Antibody recognition of a polar strand surface on a PaaI family thioesterase

A surface of exposed strands and loops, with acidic and basic side chains close together and few hydrophobic ones, poses an awkward chemical problem. Its polar groups are already well served by water, and a binder must compensate for each one it buries. The PaaI family thioesterase from Oligoflexus presented such a site to an antibody Fv. All structures and effects on binding described here came from computation, not experiment.

Target sequence: MGLFPASIDLASLNRDWRPKAESSIGLNFVDIGENSITAEFTVGDAMLQPHGIMHGGFSCLVGEGMGSVAGNLSLKDPALAVVGQNLQALHLRPAKPGDVLRARVQAVHVGRRSQIWETEIRDQRSEKLVARVTLTVAVVERPG

Starting Fv: VH: QVQLVQSGAEVKKPGSSVKVSCKASGYTFTDYRINWVRQAPGQGLEWMGRVDPGKGTTDYAEKFKKRVTITADKSTSTAYMELSSLRSEDTAVYYCARSIKDYSGLEYWGQGTLVTVSS VL: EIVLTQSPDFQSVTPKEKVTITCSANSAVRQVYWYQQKPDQSPKLWVHGTSNLASGVPSRFSGSGSGTDFTLTINSLEAEDAATYYCHHGQGSGWTFGGGTKVEIK

Computed backbone of the complex, before any changes:
Amino acid sequence: MGLFPASIDLASLNRDWRPKAESSIGLNFVDIGENSITAEFTVGDAMLQPHGIMHGGFSCLVGEGMGSVAGNLSLKDPALAVVGQNLQALHLRPAKPGDVLRARVQAVHVGRRSQIWETEIRDQRSEKLVARVTLTVAVVERPG
Amino acid sequence: QVQLVQSGAEVKKPGSSVKVSCKASGYTFTDYRINWVRQAPGQGLEWMGRVDPGKGTTDYAEKFKKRVTITADKSTSTAYMELSSLRSEDTAVYYCARSIKDYSGLEYWGQGTLVTVSS
Amino acid sequence: EIVLTQSPDFQSVTPKEKVTITCSANSAVRQVYWYQQKPDQSPKLWVHGTSNLASGVPSRFSGSGSGTDFTLTINSLEAEDAATYYCHHGQGSGWTFGGGTKVEIK
Repeated sequence: MGLFPASIDLASLNRDWRPKAESSIGLNFVDIGENSITAEFTVGDAMLQPHGIMHGGFSCLVGEGMGSVAGNLSLKDPALAVVGQNLQALHLRPAKPGDVLRARVQAVHVGRRSQIWETEIRDQRSEKLVARVTLTVAVVERPG
Repeated sequence: QVQLVQSGAEVKKPGSSVKVSCKASGYTFTDYRINWVRQAPGQGLEWMGRVDPGKGTTDYAEKFKKRVTITADKSTSTAYMELSSLRSEDTAVYYCARSIKDYSGLEYWGQGTLVTVSS
Repeated sequence: EIVLTQSPDFQSVTPKEKVTITCSANSAVRQVYWYQQKPDQSPKLWVHGTSNLASGVPSRFSGSGSGTDFTLTINSLEAEDAATYYCHHGQGSGWTFGGGTKVEIK
């Protein structure tokens, strides 16, 4: 049994579950595994810090988004939702304009009250780790 | 930079076994799975099974479960596929291919190993 | 076991014309993968995640579909596109491939 509903396919994930901030940088989901979700994006000019490499905050944005999507999809009770509590990032290598990055989120812990999701962001060609983002979420009741 | 290099072609008699090797380089061997896929002459692709070298676990296609053994040697970064009780219909090219855990894409393939089974 | 049925088995197509290859599953899958294989070569991952071109794949290729029905399209066939194309799903431990579609230049 995987962590995500059998009813969610890649087409519906990209149509219904892609947050606006992530879609604005061209992030596209490319795989739903039993216990992981994978997305890709290309480093664009709007993502650069002053020295011409990708701003580390975009790795954090991606990790927050991937962890939140995975966390919400893992919940079986529609009355529940996840909310971010803590994010930690290791920034290990620069990414340059035109680089294609692959982000893969996996569960570290899926509990009744909290979950921990880890996203590895790698250069798609070299497979070298650009960043590792760990998101801790709280499981809360959804209003309404 | 990722490479999967397979052992050379083999000619085998019916009833014997074959063991094909797949040496991996250019990446951390224990972070990825090695899959085995075969292709009989003029036919399509057939998944046989896989090994996770990090966890030491295997999964086999039901068709091959009784005859195939897939292993990995972490010290040499080499995966092996052994098929026993060979028949003429086992004549095929055997490929190894790498996948990420829980990801279905087979992004890197070995060059293939022709195994011919003839009496 | 999820069976993937490709159609057609074979097409001979005039250069610059459109090629359409279908892959039908006997039950729903989350996504499919497409591979290109030329004679005497290993398969190459061509499309992943149903619609995402692998690195180096020309933009004349596209993938689409969901549920049980998936399509690989070559918008304007080039000579180097003559090959056999396979769809693939990897849900669970019962990975299967379609039977293949051979595309030739007429």

Binder residues carry the prefix H: (heavy chain) or L: (light chain), and target residues have none. Numbering is sequential along each chain.

In the starting model, CDR-H3 lay against D31, R102, R104 and E127. CDR-L1 reached the segment from F4 to L10 as well as D31 and I32, while CDR-L2 met N28 and V30. Each mutant was built on the running best and compared with it, and its mutations were kept only if it ranked higher.

(1) H:Y32Q with H:Y108K left predicted affinity about the same. H:Y32, in CDR-H1, had only grazed E127, and the glutamine made no lasting contact. H:Y108, in CDR-H3, had brushed R125 and E127, while the lysine brushed E127 alone and formed no salt bridge. Both tyrosines appeared peripheral at this stage.

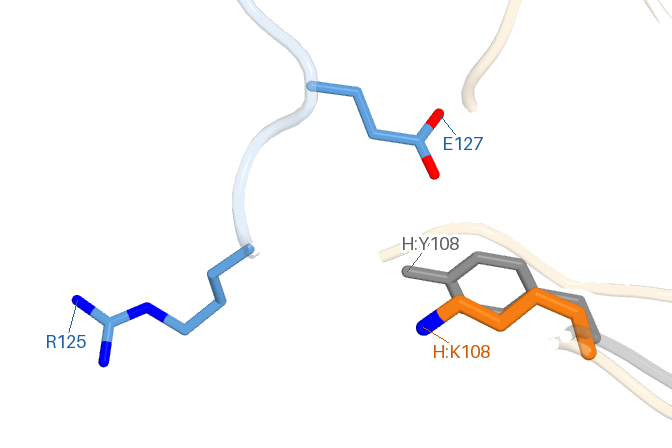
H:Y108K beside R125 and E127, with the old side chain in gray, the new one in orange and target residues in blue. These views use one predicted model apiece and draw its polar contacts as dashes; a bond that most other predictions lack is treated as absent in the text.

(2) L:Y33W ranked far lower. This CDR-L1 tyrosine had hydrogen-bonded to D31, and with tryptophan the complex could not be modelled reliably. The larger ring may have been hard to accommodate beside the target strand.

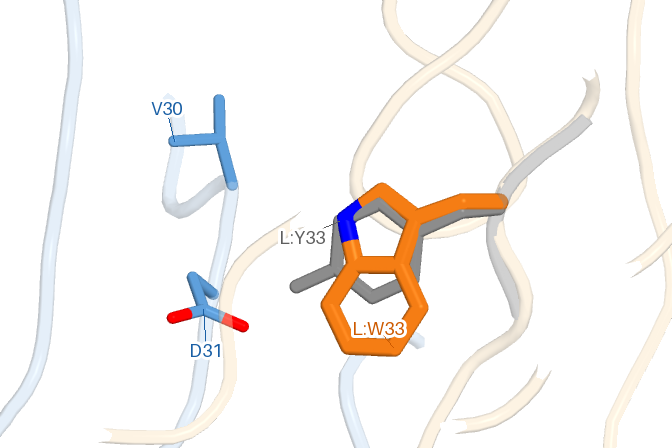
L:Y33W with target residues V30 and D31.

(3) H:K101P was expected to enhance affinity, and the mutant became the running best. The CDR-H3 lysine had hydrogen-bonded to R104 through its backbone, a bond that proline preserved, and H:Y103 gained packing against T38. Proline may have stiffened the loop in a useful shape, while also removing a positive charge near an arginine.

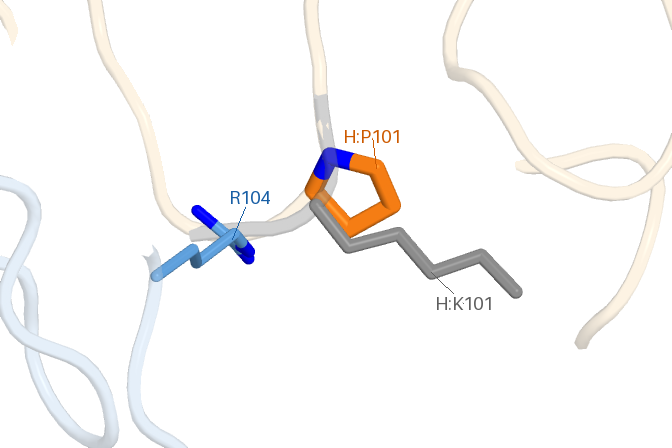
H:K101P with target residue R104.

(4) H:I100Y with L:N52F lowered predicted affinity. In CDR-H3, the isoleucine had rested against R104, whereas the tyrosine lay against R102, and H:Y103 lost its contact with T38. In CDR-L2, phenylalanine packed against N28 and V30 but could not reproduce the asparagine's hydrogen bond to N28. Either mutation could have been responsible.

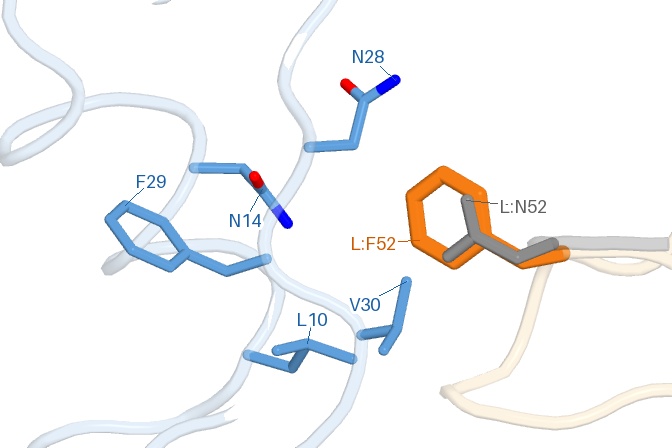
L:N52F among L10, N14, N28, F29 and V30.

(5) H:I100K with L:G94P ranked higher, and both were carried forward. The lysine kept the packing against R104 but brought its charge close to R104 and R122, and H:Y103 lost T38. Position L:94, in CDR-L3, had no persistent target contact as either glycine or proline. The contacts did not explain the gain. A more rigid CDR-L3 was one possibility, but neither mutation was tested alone.

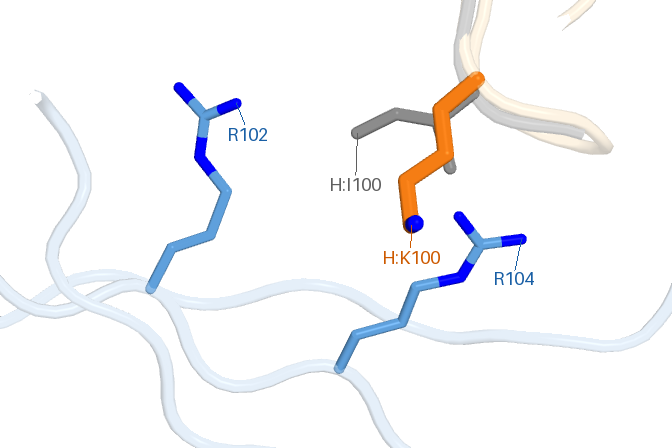
H:I100K beside R102 and R104.

(6) H:R98S was expected to reduce affinity. The arginine at the base of CDR-H3 had formed a salt bridge with E127, whereas the short serine made no stable contact. H:K100 also lost its packing against R104. A new hydrogen bond from H:Y108 to E127 was apparently too little to compensate.

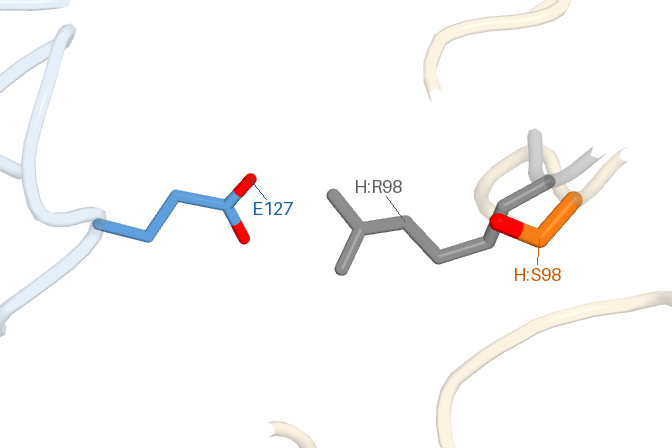
H:R98S with target residue E127.

(7) L:Y33N with L:S51T gave higher predicted affinity, and both entered the running best. The asparagine gave up the tyrosine's hydrogen bond to D31, and the CDR-L2 threonine only skimmed N28, where serine had made no regular contact. Meanwhile, H:S104 gained backbone and side-chain hydrogen bonds to D31, and H:Y103 recovered T38. A smaller residue at L:33 may have let CDR-H3 settle onto D31. That would fit the tryptophan result, although a contribution from L:S51T could not be excluded.

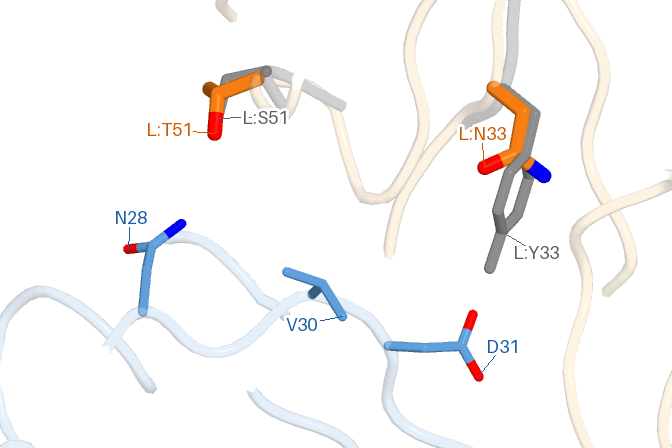
L:Y33N and L:S51T with N28, V30 and D31.

(8) H:D31G with L:N52F ranked about level with the running best and was not kept. Position H:31, in CDR-H1, had no sustained contact before or after. The hydrogen bond from L:52 to N28 gave way to packing, and the backbone bond between L:G49 and V30 was lost. H:K100 stopped packing against R104, traded the proximity of R122 for that of R102, and formed a salt bridge with E127, while H:Y103 hydrogen-bonded to R102. Gains and losses may have cancelled.

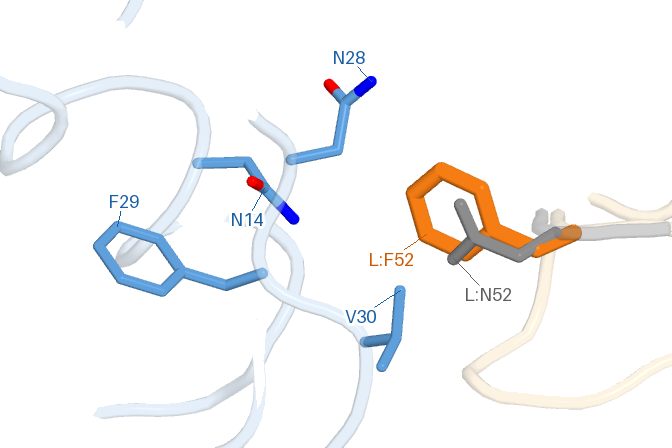
L:N52F with N14, N28, F29 and V30.

(9) L:N52F alone ranked far lower. The asparagine had hydrogen-bonded to N28 and packed against V30, and the mutant had no dependable placement on the target. None of the three mutants carrying this phenylalanine ranked higher, which suggested that the small amide suited the site, though the cost of replacing it depended strongly on context.

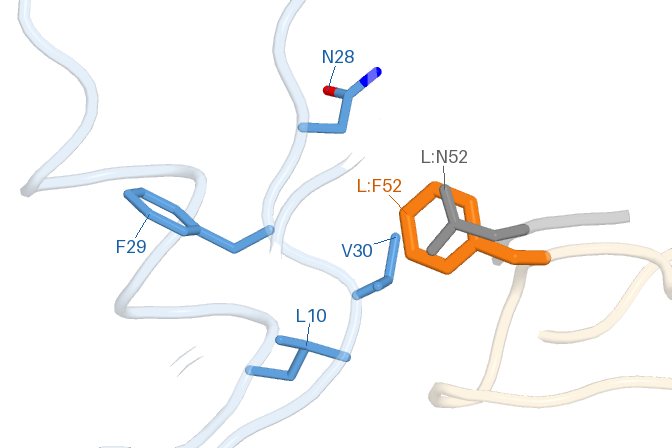
L:N52F with L10, N28, F29 and V30.

(10) H:Y103F was expected to reduce affinity greatly. The CDR-H3 tyrosine had packed against both D31 and T38, while phenylalanine retained only D31. The backbone hydrogen bonds from H:S104 to D31 and from L:G49 to V30 also disappeared. Since only a hydroxyl had been removed, that group probably helped to seat the ring and the loops around it.

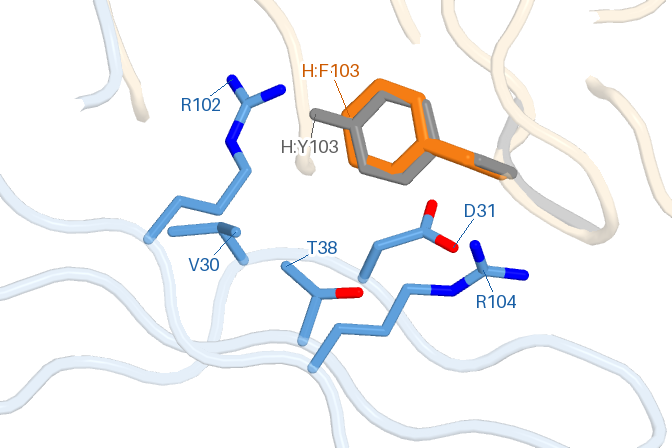
H:Y103F among V30, D31, T38, R102 and R104.

(11) H:Y103H with L:N52T gave far lower predicted affinity. No trustworthy model of the complex emerged, so the new contacts were unknown. Histidine may have been too small to span D31 and T38 as tyrosine had, and threonine too short to bond with N28, but their effects could not be separated.

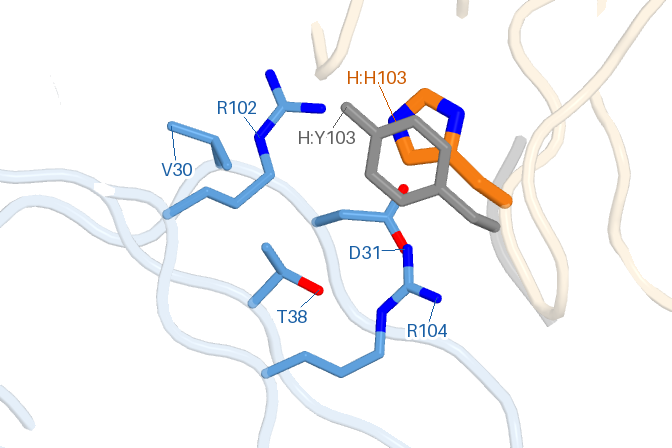
H:Y103H among V30, D31, T38, R102 and R104.

(12) L:R30Y with L:Q31N, both in CDR-L1, ranked far lower. The arginine had hydrogen-bonded to the backbones of F4, P5 and I8, packed against D9 and I32, and paired its own backbone with that of L10. The glutamine had lain against L10 and bonded to D31 and the I32 backbone. The mutant's binding mode was uncertain. Tyrosine lacks arginine's several hydrogen-bond donors and asparagine has less reach than glutamine, so either could have disrupted this network.

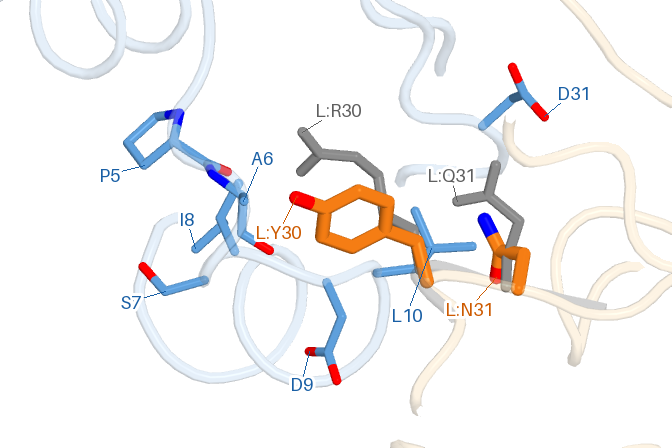
L:R30Y and L:Q31N, superimposed on the earlier design's pose, with P5 to L10 and D31.

(13) H:D102E sharply lowered predicted affinity. In the running best, this CDR-H3 aspartate packed against G33 and E34 and hydrogen-bonded to the backbones of E34, N35 and S36 and to the S36 side chain. Glutamate made only glancing contacts there, and H:S104 lost both bonds to D31. A new H:K100 salt bridge with E127 and L:R30 packing against A6 did not make up the difference. With charge unchanged, the extra methylene probably displaced the carboxylate from a closely fitting turn.

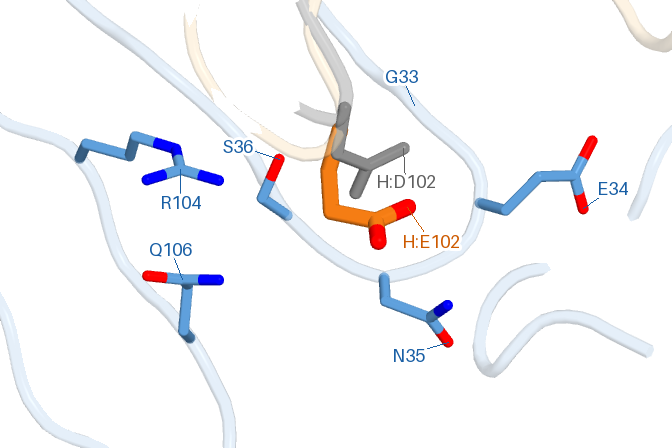
H:D102E beside G33 to S36, R104 and Q106.

(14) H:D31G alone ranked far lower. Neither aspartate nor glycine engaged the target consistently, so the contacts offered no explanation. This mutation and L:N52F each ranked far lower separately yet were about neutral together, which cautioned against a simple account of either.

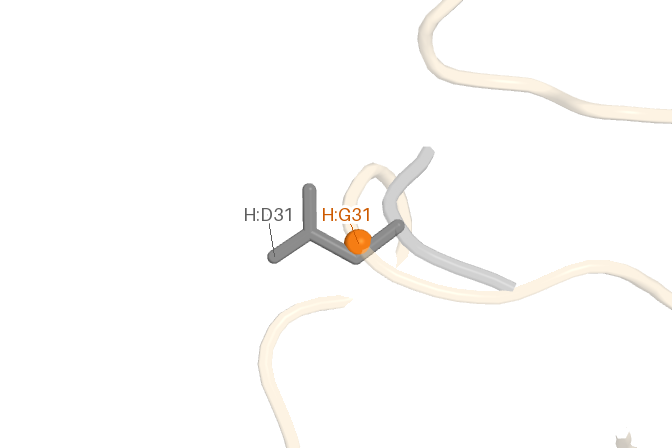
H:D31G, with no target residue near enough to be drawn.

(15) H:S104R with L:G49A was expected to reduce affinity by a large margin. The CDR-H3 serine had bonded twice to D31, and the CDR-L2 glycine had paired with the backbone of V30. The mutant could not be positioned with confidence. Both mutations added bulk where the binder approached the strand closely, so crowding at either position was plausible.

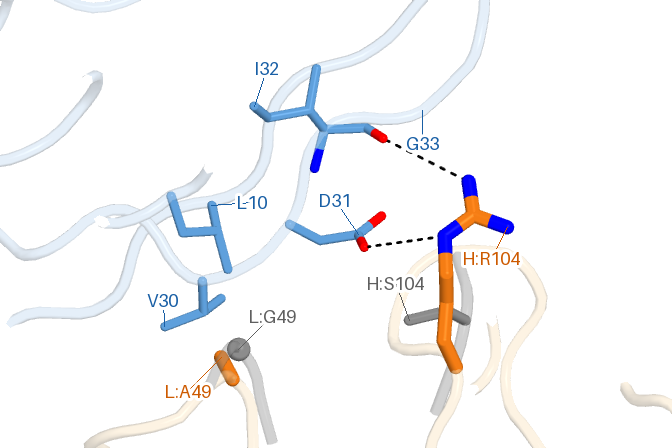
H:S104R and L:G49A with L10 and V30 to G33.

The overall best was mutant 7, which carried H:I100K, H:K101P, L:Y33N, L:S51T and L:G94P. It ranked far higher than the starting design, and its interface was predicted with confidence.

Final Fv: VH: QVQLVQSGAEVKKPGSSVKVSCKASGYTFTDYRINWVRQAPGQGLEWMGRVDPGKGTTDYAEKFKKRVTITADKSTSTAYMELSSLRSEDTAVYYCARSKPDYSGLEYWGQGTLVTVSS VL: EIVLTQSPDFQSVTPKEKVTITCSANSAVRQVNWYQQKPDQSPKLWVHGTTNLASGVPSRFSGSGSGTDFTLTINSLEAEDAATYYCHHGQGSPWTFGGGTKVEIK

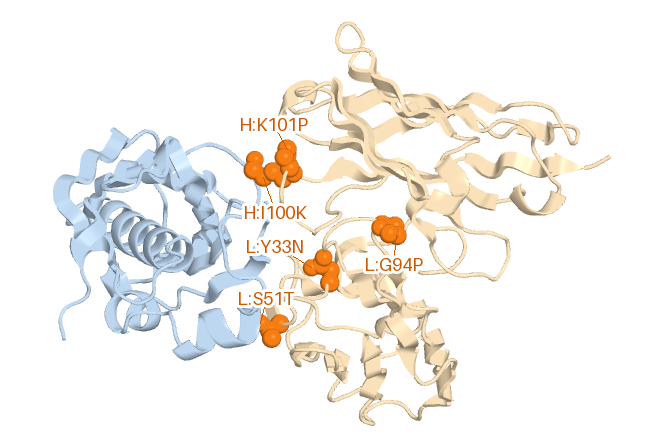
The whole final complex, with the target in pale blue, the binder in pale orange and side chains that differ from the start as orange spheres.

The predictions favored a binder with closely fitted polar groups, many of them directed at the target's backbone. In CDR-H3, this meant arginine at H:98 to pair with E127, proline at H:101 beside R104, aspartate at H:102 for the turn from G33 to S36, and tyrosine at H:103 across D31 and T38. On the light chain, asparagine at L:52 supplied a hydrogen bond to N28. Paired mutations gave less direct support for serine at H:104 against D31, long hydrogen-bond donors at L:30 and L:31, and glycine at L:49 against V30. Likewise, H:K100 with L:P94, and L:N33 with L:T51, were favored only as pairs.

The predictions disfavored a larger ring at L:33, loss of the H:98 salt bridge, and glycine at H:31 or phenylalanine at L:52 on its own. They also disfavored seemingly conservative changes at H:102 and H:103, where one added methylene or one missing hydroxyl greatly lowered predicted affinity.